The target was a polymerase beta nucleotidyltransferase domain-containing protein from the Patescibacteria group.

Target sequence: MVIKKTTTELAKKFVRDYITYLKKDKKVPIKKAYLFGSYVSNKQRNWSDIDVAIVSDKFKGKVDPYEYLWLNLRDIDVQRGIEPVGFHPKDFINQDPLAWEIKQNGIAIKFDR

Starting antibody Fv, numbered sequentially along each chain: VH: QVQLLESGAVLARPGTSVKISCKASGFKLRAYNMHWVKQRPGQGLEWIGGNNAARGISMYDPKFQGRVTITADTSTSTVFMELSSLRSEDTAVYYCARKFLSTLDYWGQGTLVTVSS VL: DIQMTQSPSSLSASVGDRVTITCKASQDIGNTLSWYQQKPEKAPKSLIYYARVLQDGVPSRFSGSGSGTDYTLTISSLQPEDFATYYCLQTAFQPFTFGGGTKVEIK

Every structure and outcome here was computed, and no binding was measured.

The first step was light-chain A92I, in CDR-L3, and under it predicted binding was worse. Alanine had made a backbone hydrogen bond to target S48, whereas isoleucine lay against target K43. The antibody moved, and heavy-chain A31 left target E67 and L71, suggesting that the branched side chain fitted poorly. The starting design remained the template.

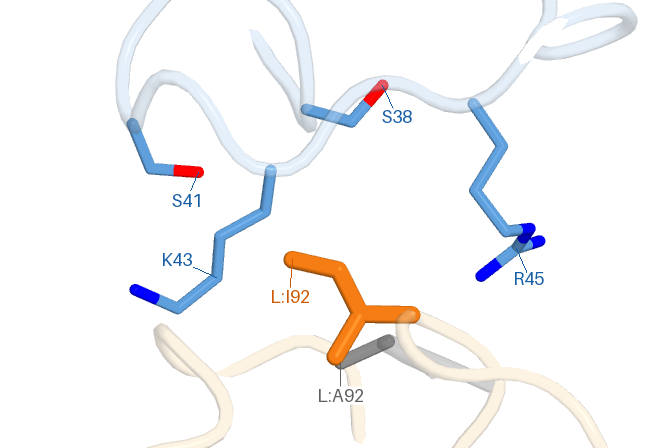
Light-chain A92I near target S38, S41, K43 and R45, with the old binder overlaid on the new pose, the old side chain gray, the new one orange and target residues blue. These views use one predicted model apiece and draw its polar contacts as dashes; some don't hold up in repeat predictions, and the text doesn't count them.

The light-chain A92G variant was predicted to bind better. Glycine kept the backbone hydrogen bond to target S48 and added others to S38 and the backbone of D49. Removing the methyl group probably let the loop settle closer to the target. This became the template.

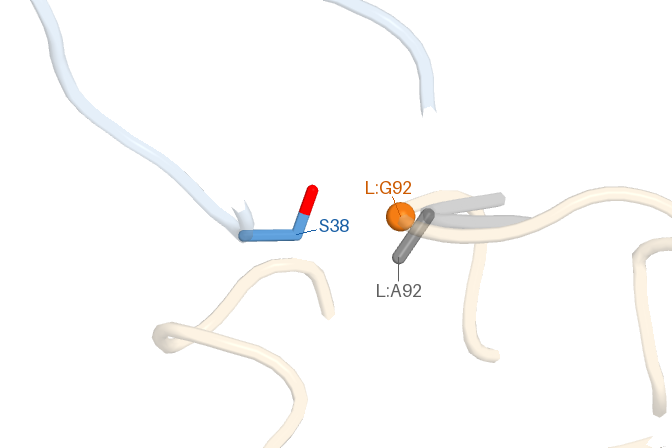
Light-chain A92G beside target S38.

With light-chain F96W applied, predicted binding was maintained. Both rings only grazed target D49, so the larger one apparently found little to grip, although heavy-chain Y32 gained a hydrogen bond to target E67 elsewhere. The substitution was not kept.

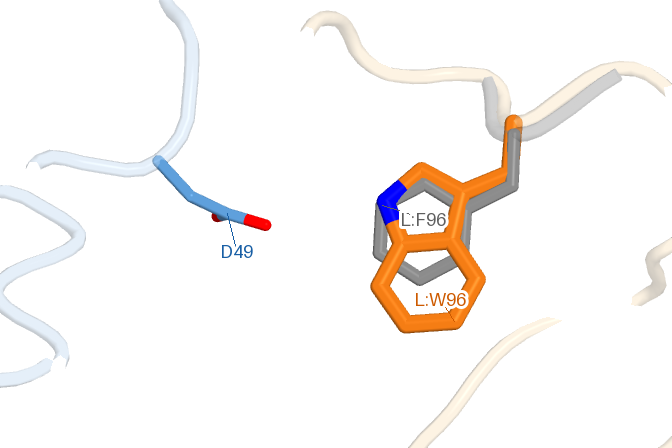
Light-chain F96W beside target D49.

Under heavy-chain L101V and light-chain Y50I together, modelled binding was better. In CDR-H3, leucine had rested on target V85 and L98, while valine only brushed its surroundings. In CDR-L2, isoleucine kept tyrosine's contact with target F36 but gave up L98 and a hydrogen bond to D51. These thinner contacts did not explain the gain, and neither substitution could be credited alone. Both entered the template.

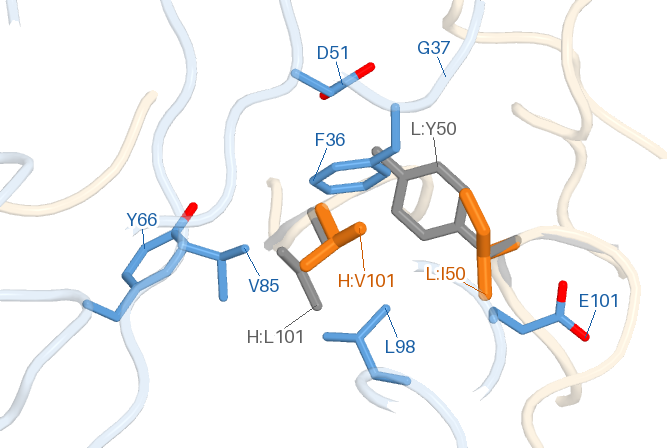
Light-chain Y50I and heavy-chain L101V among target F36, G37, D51, Y66, V85 and L98.

The variant combining light-chain T91H and G92K was predicted to bind far worse. Histidine, like threonine, made only glancing contact, while lysine lost glycine's backbone bonds to target S38, S48 and D49. The antibody repositioned, and light-chain F93 came away from target S38 and S48. Two larger neighbours may have crowded the loop, and the pair was dropped.

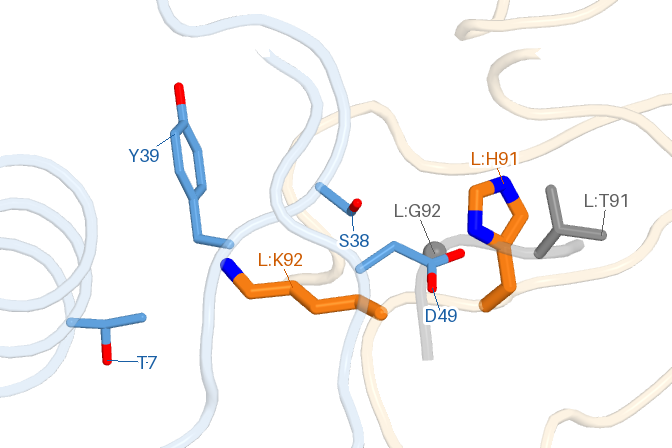
Light-chain G92K and T91H near target S38, Y39 and D49.

With heavy-chain Y32M and light-chain Y49K applied, predicted binding was sharply reduced. The CDR-H1 tyrosine had leaned against target Y66, which methionine scarcely reached. In the light-chain framework, Y49 had skimmed target L98, and lysine found no lasting partner. The binder also sat differently. Losing either ring, or placing a charge near a hydrophobic patch, could have been responsible. Neither was kept.

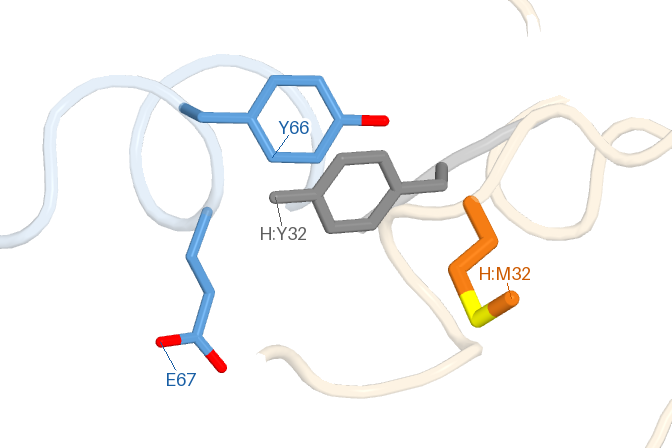
Heavy-chain Y32M near target Y66 and E67.

Under heavy-chain R55A and light-chain G30I, computed binding was essentially unaffected. In CDR-H2, alanine lost arginine's salt bridge to target D75 but still touched D75 and V78. In CDR-L1, isoleucine rested on target G37 and S38, which glycine had hardly reached. Either the salt bridge mattered little or the new packing offset its loss. The template was unchanged.

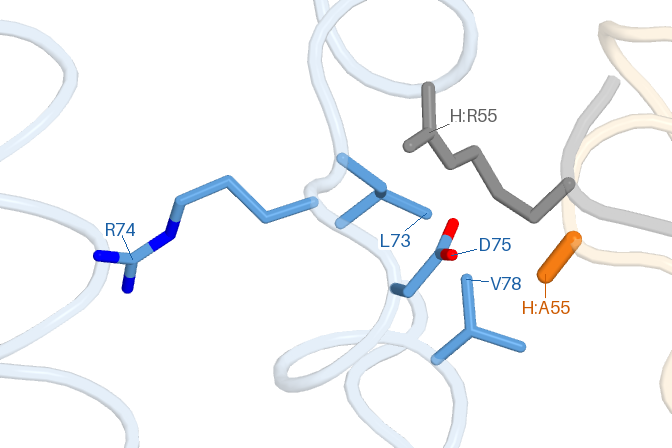
Heavy-chain R55A near target L73, R74, D75 and V78.

The light-chain Q94Y variant was expected to bind about as well as the template. Like glutamine, tyrosine hydrogen-bonded to target D49, and it added packing against W47 and D49 and a backbone bond to W47. Meanwhile light-chain G92 lost its bond to target D49, so the loop may simply have traded contacts. Glutamine stayed.

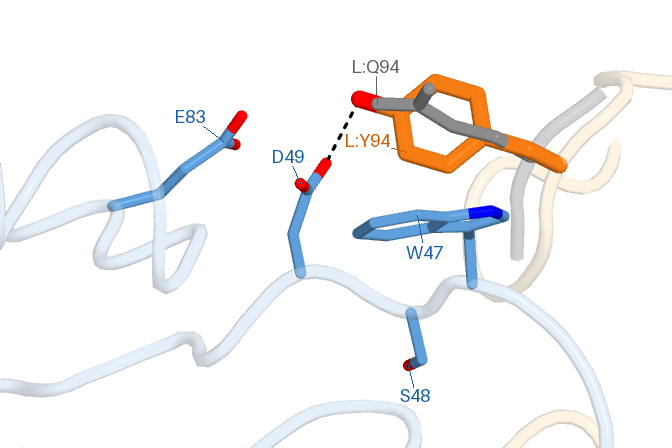
Light-chain Q94Y among target W47, S48, D49 and E83.

With light-chain G30L and G92A applied, predicted binding was reduced. Leucine reached target S38 and V40, but alanine kept only the backbone bond to S38, losing those to S48 and D49. This agreed with the earlier preference for glycine over alanine, though the leucine may have contributed. Both were discarded.

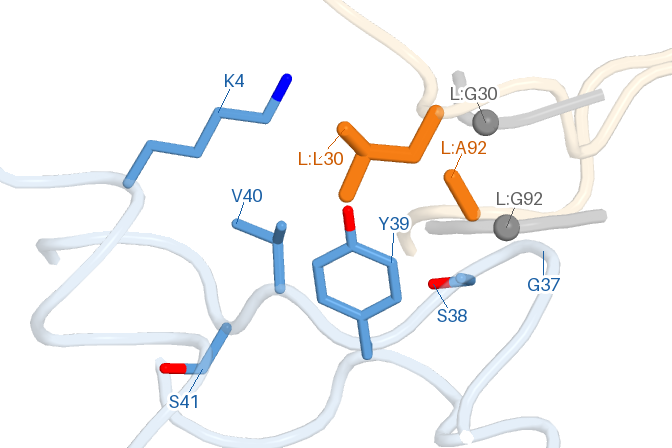
Light-chain G92A and G30L near target G37, S38, Y39, V40 and S41.

Under heavy-chain A31P and light-chain V53L, modelled binding was far worse. Proline touched target E67 and L71 just as alanine had, and leucine extended valine's contact with target P97 to L98 and E101. Elsewhere, heavy-chain N52 left target V78 and light-chain Q94 lost its bond to target D49. The contacts hardly explained so large a drop, although proline might have strained CDR-H1. The pair was not adopted.

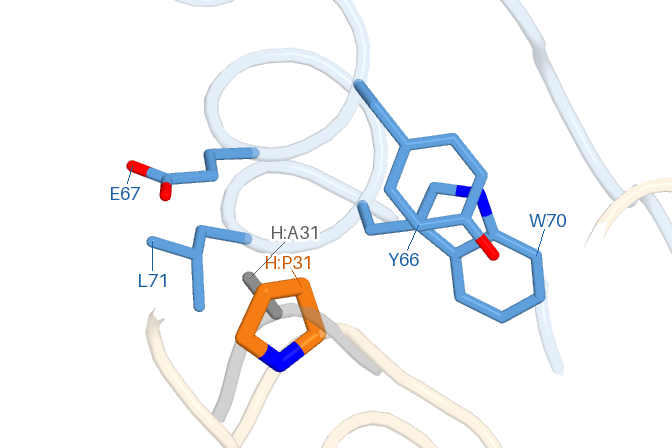
Heavy-chain A31P among target Y66, E67, W70 and L71.

The variant with heavy-chain N52R and light-chain G92S was predicted to bind about as well. Arginine lay against target W70, whereas asparagine had touched V78. Serine exchanged glycine's backbone bonds for faint contacts, while light-chain G30 gained a backbone bond to target S38. A small residue at light-chain 92 thus seemed tolerable without those bonds, at least in this pairing. The template stood.

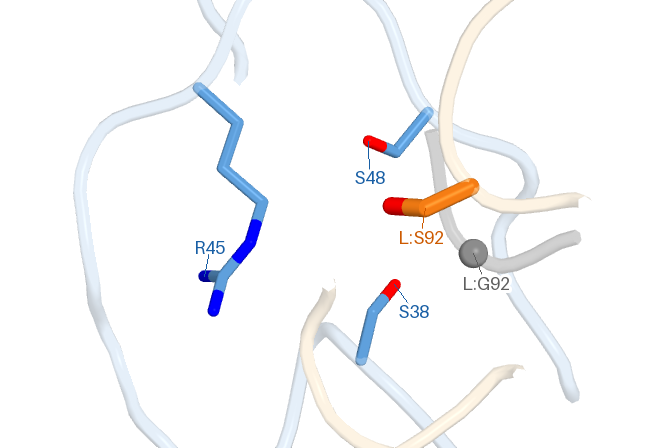
Light-chain G92S near target S38, R45 and S48.

With light-chain T32L applied, computed binding was maintained. Threonine had sat against target G37 and S38, and leucine touched G37 and D51 instead. Light-chain G92 and Q94 both lost hydrogen bonds to target D49, suggesting that neither bond was indispensable. Threonine was retained.

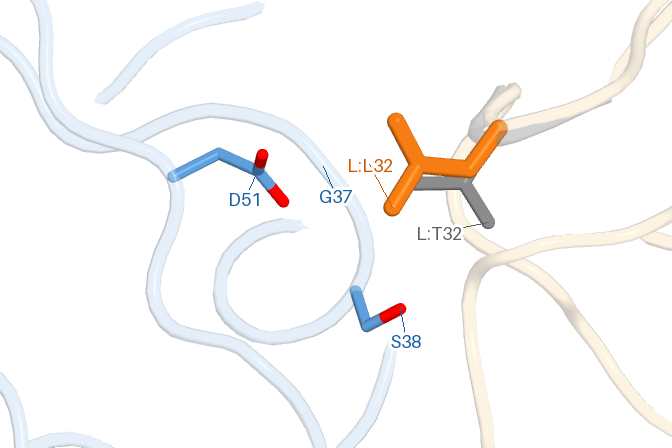
Light-chain T32L near target G37, S38 and D51.

Under heavy-chain S102K and light-chain I50F, predicted binding was better. The CDR-H3 serine had had no stable partner, but lysine formed salt bridges with target D49, D51 and E83, and heavy-chain K99 also gained one with D49. Isoleucine had touched target F36, while phenylalanine spread across F36, G37, L98 and E101. A long, positive side chain plausibly suited the acidic cluster, and a flat ring the largely nonpolar surface beside it, but their shares could not be separated. Both joined the template.

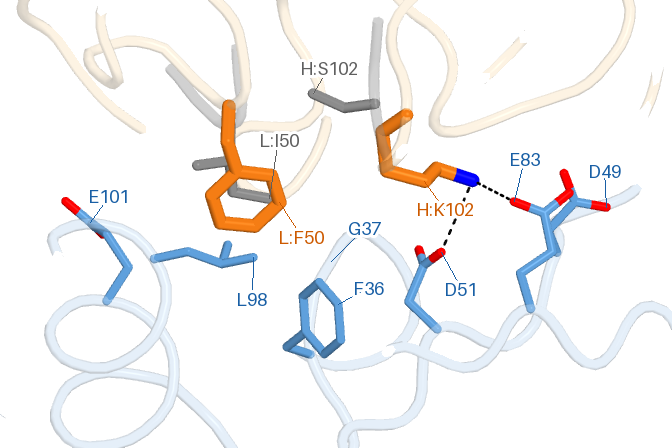
Light-chain I50F and heavy-chain S102K among target F36, G37, D49, D51, E83, L98 and E101.

The variant with heavy-chain I57V and light-chain R52Y was expected to bind about as well. Valine preserved isoleucine's contact with target V78. Tyrosine replaced arginine's salt bridge to target E101 with a hydrogen bond and also leaned against W100, perhaps an even exchange. Neither was carried forward.

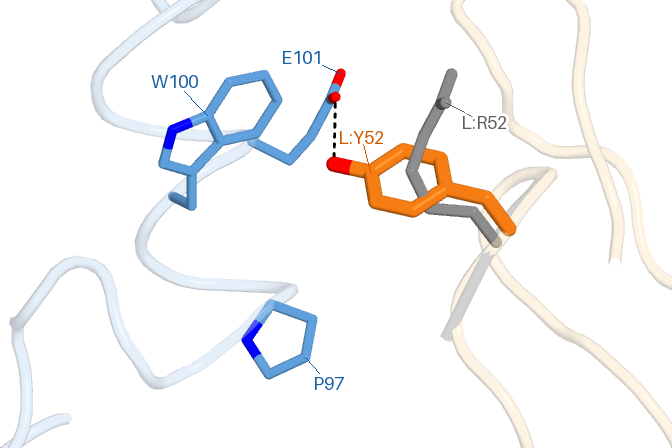
Light-chain R52Y near target P97, W100 and E101.

With light-chain F93G applied, predicted binding was maintained. Phenylalanine had covered target S38, Q44, N46 and S48, while glycine merely skirted W47 and S48. The lost contacts did not explain the unchanged outcome, though a ring on such a polar surface may have contributed little. The template kept phenylalanine.

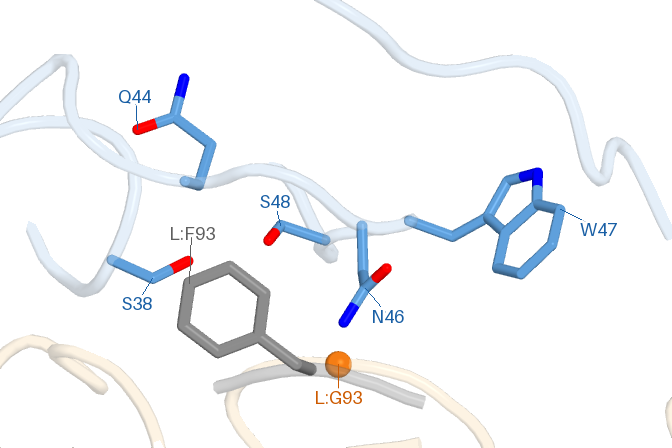
Light-chain F93G near target S38, Q44, N46, W47 and S48.

The best design carried heavy-chain L101V and S102K with light-chain Y50F and A92G. It was predicted to bind far better than the start, with a confidently modelled interface.

Its sequence: VH: QVQLLESGAVLARPGTSVKISCKASGFKLRAYNMHWVKQRPGQGLEWIGGNNAARGISMYDPKFQGRVTITADTSTSTVFMELSSLRSEDTAVYYCARKFVKTLDYWGQGTLVTVSS VL: DIQMTQSPSSLSASVGDRVTITCKASQDIGNTLSWYQQKPEKAPKSLIYFARVLQDGVPSRFSGSGSGTDYTLTISSLQPEDFATYYCLQTGFQPFTFGGGTKVEIK

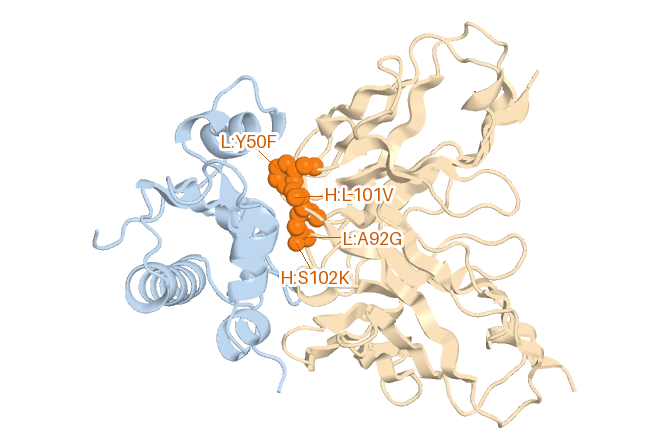
The whole final complex, with the target pale blue, the binder pale orange and side chains that differ from the start as orange spheres.

For this target, the predictions favored positive side chains at heavy-chain 99 and 102, facing the acidic cluster of target D49, D51 and E83, with valine at heavy-chain 101 against target Y66 and V85. They favored a hydrophobic residue at light-chain 50, with phenylalanine covering target F36, G37 and L98 in the best design. The support for heavy-chain 101 and 102 and light-chain 50 came from paired substitutions. The clearest single preference was for glycine at light-chain 92, with its backbone close to target S38 and S48.

Heavy-chain A31, Y32 and F100 held the target helix around Y66, E67 and L71, and the models supported leaving that small residue and those aromatic rings in place. Heavy-chain 55 and 57 and light-chain 32, 52, 93, 94 and 96 were more forgiving. The predictions argued against bulk at light-chain 92, and against pairing heavy-chain Y32M with light-chain Y49K or heavy-chain A31P with light-chain V53L.